# Design review: a minibinder for a Bacteroidaceae DUF4878 domain-containing protein

Target sequence: MKKLTMMLIAACGILLAACSSNTPTNTVEKAFDAMIKGDYETYVRSFYVEDKSEPEKVENDIQDLVKMIQRNAENHPEENIKSYEILKEESSKTGKWVRVGYKLIYQNGKETTSDFYLTKDEDGSWKIQMFGTDKLMEE

Starting binder: MKVEDLKNDDEILEFLESLFDSGDEDAVDEFQELYRRISKDPKSYSNAVKMLAFAAEFRMAARAAASQ

Co-folded model of the target and the binder:
């Protein structure tokens, strides 16, 4: 009885960890959820920065960008994201790249469909590749 | 202002900030051309330019959709 109870507790712990997974789709959902609630820093920090050799400059660029997005969102609320839908998640041949398809619904009622391409950063988190994405899925 | 006349990082950043803030629907075409150039050769552009252009893209898409 007691040994079986301890095994069940450990199994439940494993399941809880699996439900709180580090996935490419989770990165995209977190970024869009953050933008919807006005947390633009979390959104910008989801971008993959290849060149980390100047970390203070990277931090300054992030903070400058966050201020600009915040100002734009206040001045042009019709361009803000109202809601989103995740459409697909597709891994490249090697698994290095993941394409996450999504639909955005804007406050002005318009809709767009697009993709983010993600790769793992050095800390193991999935980050959004900004540019150079045309052929990534063929890898 | 035309994208081909932008000579350096500071001019590109100033142009992007202007487009990002303006709400000008006519600026969408010039933004799309700059975005295309960055997409073709991203290593030629700074992180600041790439980050701002990438962040502006979804707002420009919303703006373009609104111009219908």

All structures and binding outcomes here are predictions from a modelled interface, not measurements.

## The polar rim and flanking helices

Trial 1 combines D21T in binder helix 1 with R59K and A65D in helix 3, and predicted affinity is about level with the starting design, which remains the baseline. T21 loses the salt bridge to target R71 but keeps a backbone hydrogen bond to H76. K59 preserves hydrogen bonds to target N72 and N80, as another long, positive side chain might, while D65 only grazes target K110.

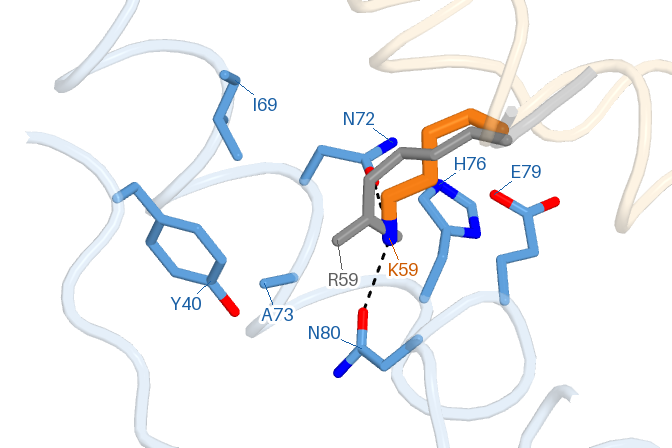
R59K near target N72, E79 and N80, with the old side chain gray, the new one orange and target residues blue. Each close-up shows one of several predicted models, with close polar atoms joined by dashes; the text follows the consensus of the predictions, so the two can differ.

Trial 2 makes Y35F in helix 2, and computed binding holds steady. Either ring rests against target F131, suggesting that the hydroxyl adds little. Binder M51 also loses contact with target L65.

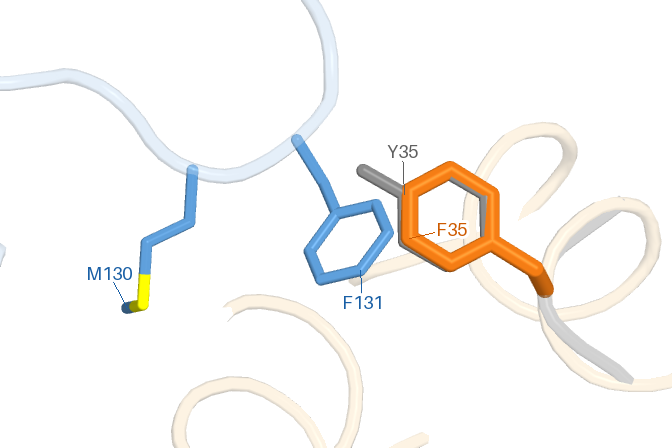
Y35F beside target M130 and F131.

In trial 3, E17F in helix 1 leaves the modelled interaction much the same. Glutamate and phenylalanine both lie against target M68, so the ring finds no new partner.

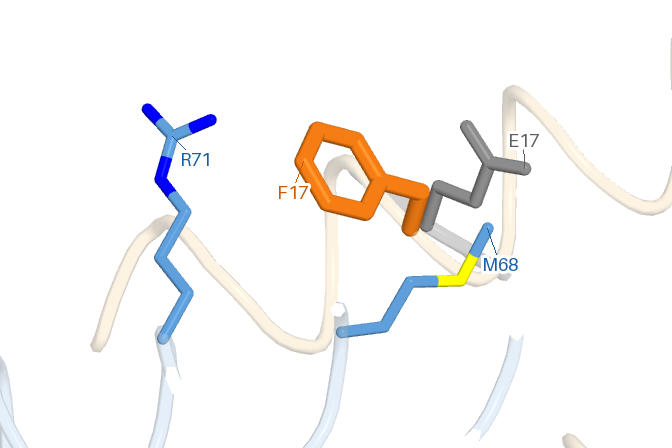
E17F beside target M68 and R71.

## Along helix 3 and its neighbours

Trial 4 brings I38R in helix 2 together with K50E and F54Q in helix 3, and predicted affinity is far lower. All three original residues touch target F131, and F54 also reaches target F47, F116, I128 and M130. The mutant cannot be placed reliably, so its contacts are unknown. Making this hydrophobic patch's surroundings more polar may be responsible, but no single mutation can be blamed.

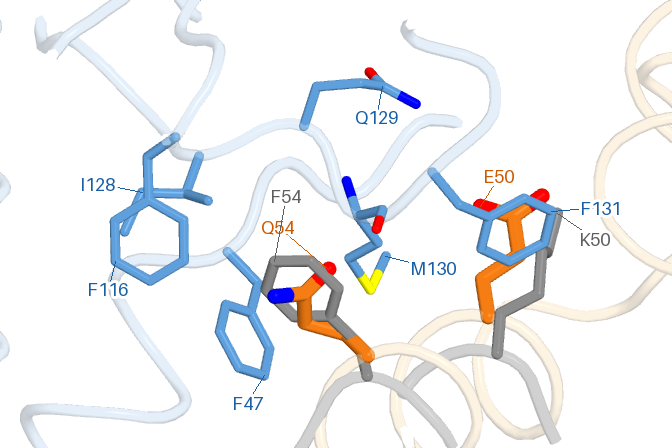
F54Q and K50E with target F47, F116, M130 and F131.

Trial 5 tests D21H, S22A and F54R, with no clear change in computed binding. H21 exchanges the bonds to target R71 and H76 for contact with M68, and A22 has no stable partner. R54 keeps only target F47 and M130, perhaps through its aliphatic stem. A new salt bridge from binder K43 to target E50 may help compensate.

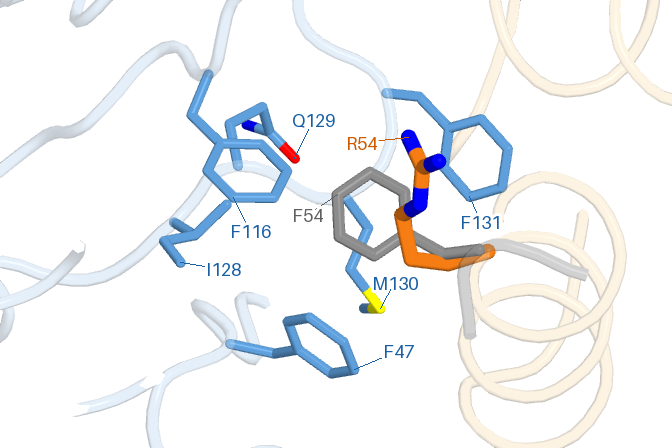
F54R among target F47, F116, M130 and F131.

Trial 6, A65Q near the end of helix 3, is computed to be neutral. Glutamine meets target K110 as alanine does, while binder D21 loses its backbone hydrogen bond to target H76.

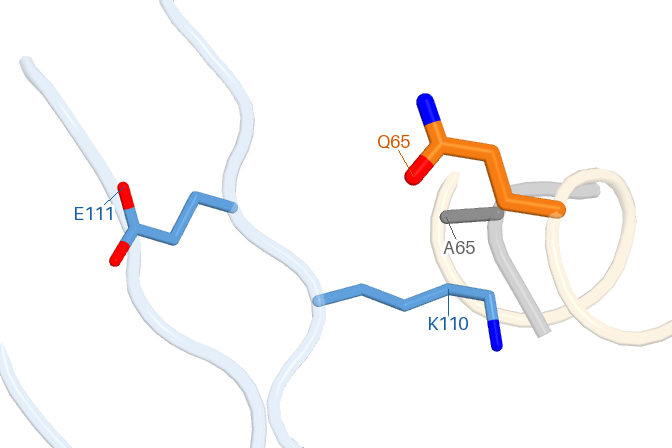
A65Q beside target K110 and E111.

With F58V, R59S and R63Q in trial 7, predicted affinity stays about the same. The shorter side chains give up packing on target M35, I81 and L104, hydrogen bonds to target N72, N80 and Y106, and the salt bridge to target E79. Binder A48 gains contact with target D61, but the contacts do not explain why so much loss is tolerated.

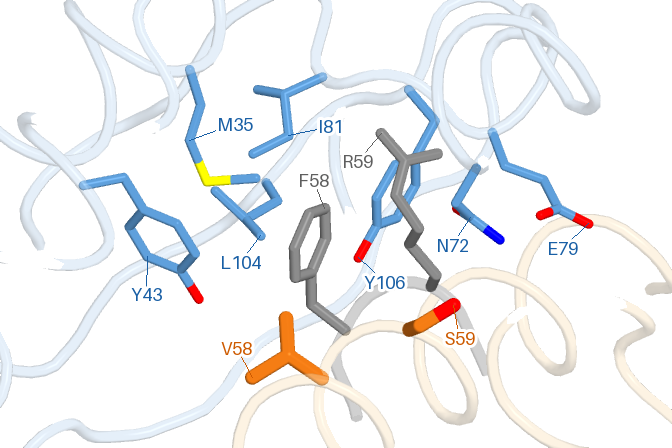
R59S and F58V with target Y43, N72, E79 and Y106.

Trial 8 introduces M51K in helix 3, and the modelled interaction gets weaker. Methionine nestles among target D61, I62, L65 and M130, whereas lysine makes only a salt bridge to D61. Backbone hydrogen bonds to target H76 and N108 also disappear elsewhere. The charge pair apparently cannot replace nonpolar packing, and the baseline keeps methionine.

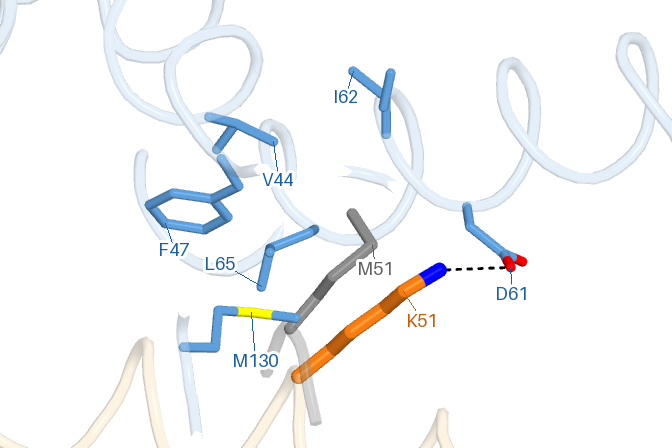
M51K among target D61, I62, L65 and M130.

## Helix 1 against target M68

Trial 9 makes E17Q, and computed binding is essentially unchanged. Glutamine retains the contact with target M68, which fits the phenylalanine result in suggesting that this position needs no negative charge.

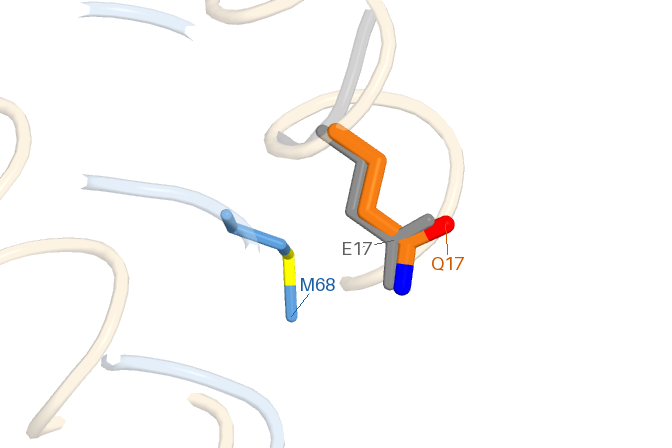
E17Q beside target M68.

Trial 10, F20L, is predicted to boost binding. Phenylalanine lies against target M68, I69 and N72, with a backbone hydrogen bond to N72; leucine instead has a backbone hydrogen bond to target H76. On helix 3, binder A55 gains packing on target Y43 and F47 and a backbone hydrogen bond to Y43, although binder M51 loses target D61. The smaller residue may let helix 3 settle closer. F20L joins the baseline.

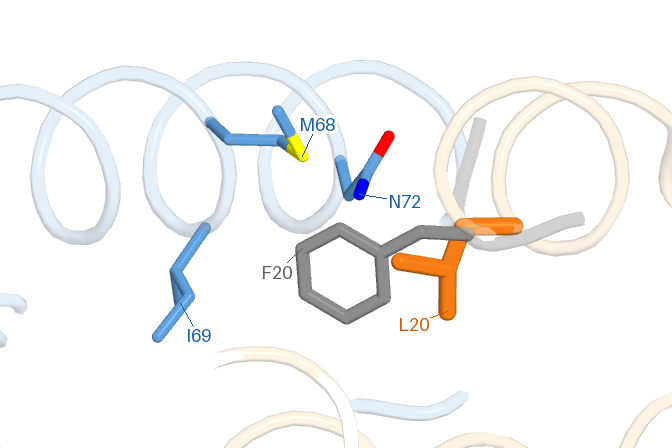
F20L beside target M68, I69 and N72.

## The middle of helix 3, near target Y43 and Y106

Trial 11 adds Y35F, S39G and F58P, and predicted affinity roughly matches the new baseline. In helix 2, F35 still rests on target F131, and position 39 still only brushes it. Proline trades the ring's packing on target M35, Y43 and I81 for a backbone hydrogen bond to Y106. The set is not kept.

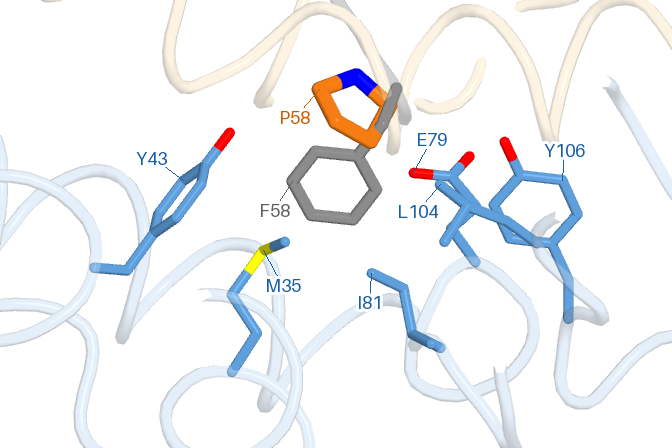
F58P with target M35, Y43, I81 and Y106.

Trial 12 combines L52V, A56I and F58P, and computed binding goes up. V52 keeps leucine's contacts with target L65 and M68, while I56 lightly touches target L65 and I69, where alanine has no stable contact. P58 again swaps packing for the bond to target Y106. Elsewhere, binder M51 gains target V44 and F47, binder L20 gains target N72, and binder R59 loses a salt bridge to target E79. The helix may fit more snugly, but no mutation is isolated, and F58P brings no gain with its previous partners. All three enter the baseline.

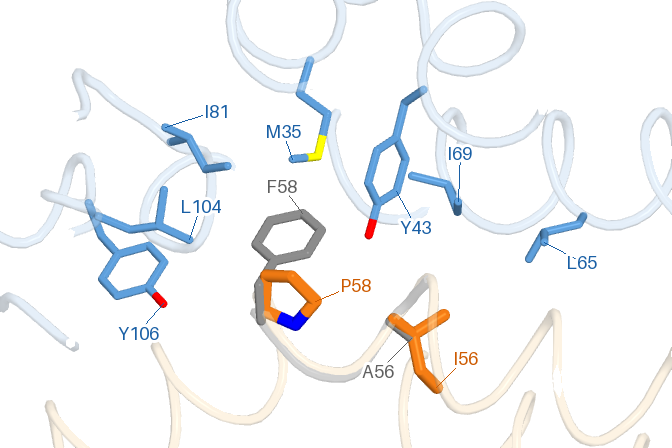
F58P and A56I with target Y43, L65, I69 and Y106.

## The surface around target F47, L65 and F131

In trial 13, M51L, F54A and A62N leave the modelled interaction about as strong, and are not adopted. L51 retains only target F47 and L65, and A54 only target F47 and M130. N62 keeps alanine's packing on target E79 and Y106, hydrogen bonds to target N108 and adds a backbone bond to target K110. These bonds and a new salt bridge from binder E25 to K110 may offset the lost packing.

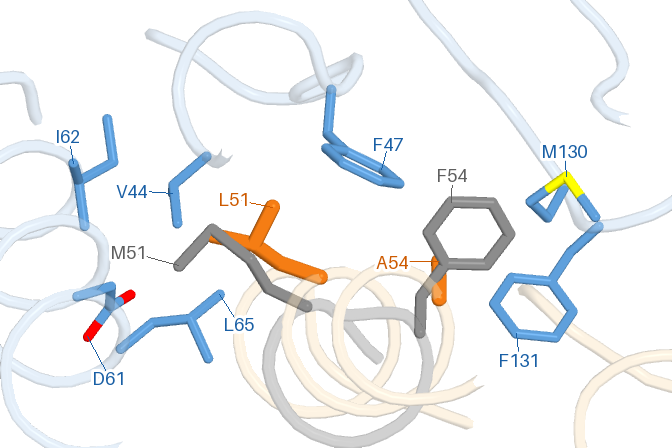
M51L and F54A with target F47, L65, M130 and F131.

Trial 14 makes G23K, Y35E and A55E, and computed binding goes down sharply. K23, in a loop, loses glycine's faint contact with target H76, and E35 only skims target F131. E55 hydrogen bonds to target Y43 and touches L65 and I69, but loses alanine's packing on Y43 and F47. Carboxylates are costly to shield from water, so either glutamate could plausibly be unfavorable against these nonpolar surfaces. The baseline stands.

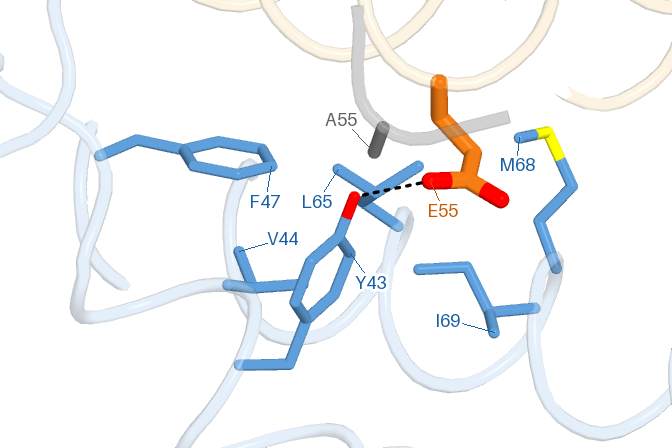
A55E among target Y43, F47, L65 and I69.

Trial 15 applies D21N, A48L and F54I, and the modelled interaction gets much weaker. N21 loses the bonds to target R71 and H76, L48 presses on target D61 where alanine only grazes it, and I54 keeps the ring's partners except target I128. Binder M51 also loses target V44 and F47. Earlier changes at positions 21 and 54 can be tolerated, so bulk at 48 or branching at 54 may shift the helix, though the cause is unresolved. None is kept.

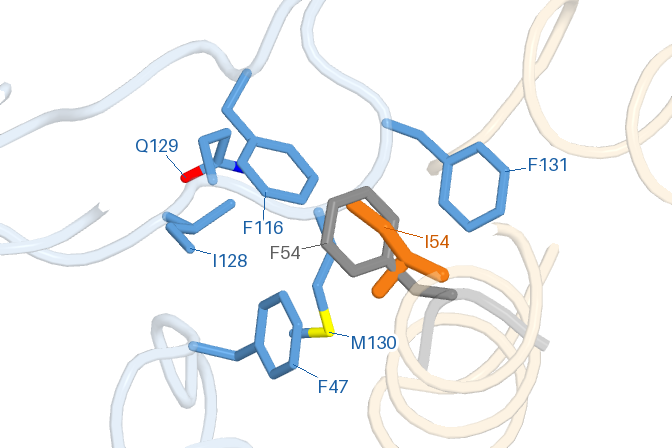
F54I among target F47, F116, I128 and F131.

Trial 16 tests F54A alone, and predicted affinity barely moves, leaving the baseline in place. Alanine holds target F47 and M130 but loses F116, I128 and F131, and binder M51 sheds some packing. New contacts from binder S39 to target F131, and from binder N47 to target V49 and E50, may compensate. Despite its broad reach, the ring appears dispensable.

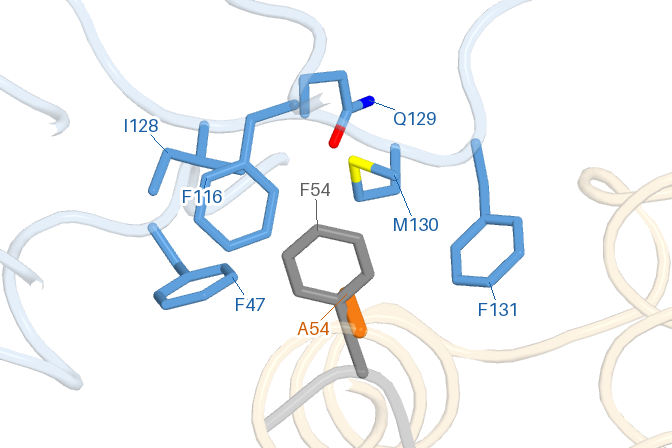
F54A among target F47, F116, M130 and F131.

## The whole interface

The best design comes from trial 12 and carries F20L, L52V, A56I and F58P. Its predicted affinity is far higher than that of the starting design, and its interface is modelled with confidence.

Final binder: MKVEDLKNDDEILEFLESLLDSGDEDAVDEFQELYRRISKDPKSYSNAVKMVAFAIEPRMAARAAASQ

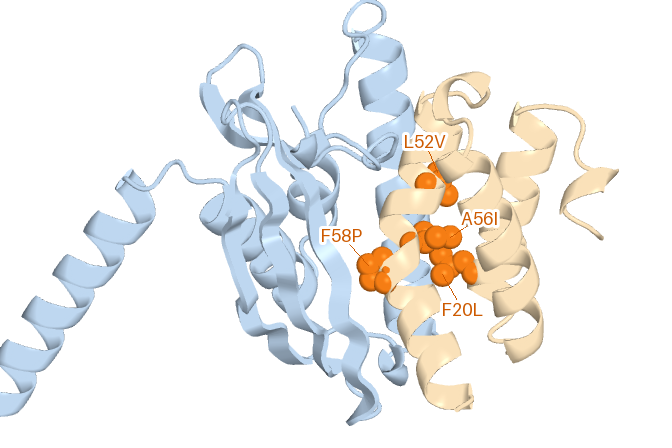
The final complex, with the target pale blue, the binder pale orange and side chains that differ from the start as orange spheres.

The predictions favor a binder that lays a nonpolar face of helix 3 against target Y43, F47, L65 and M130. That means a flexible hydrophobic residue at binder position 51, with alanine retained at 55 and V52, I56 and P58 as a set. In helix 1, leucine is preferred to phenylalanine at 20. Binder Y35, I38, P42 and K50 surround target F131, with phenylalanine serving equally at 35.

Binder D21, R59 and R63 supply polar bonds at the rim, yet each can be replaced in some combination without a predicted penalty. Positions 17 and 65 are also permissive, and 54 accepts alanine. The predictions argue against lysine at 51 and, more strongly, against the combinations I38R/K50E/F54Q, G23K/Y35E/A55E and D21N/A48L/F54I. By inference, they favor caution with new charges around target F131 and Y43, and with added bulk at binder position 48.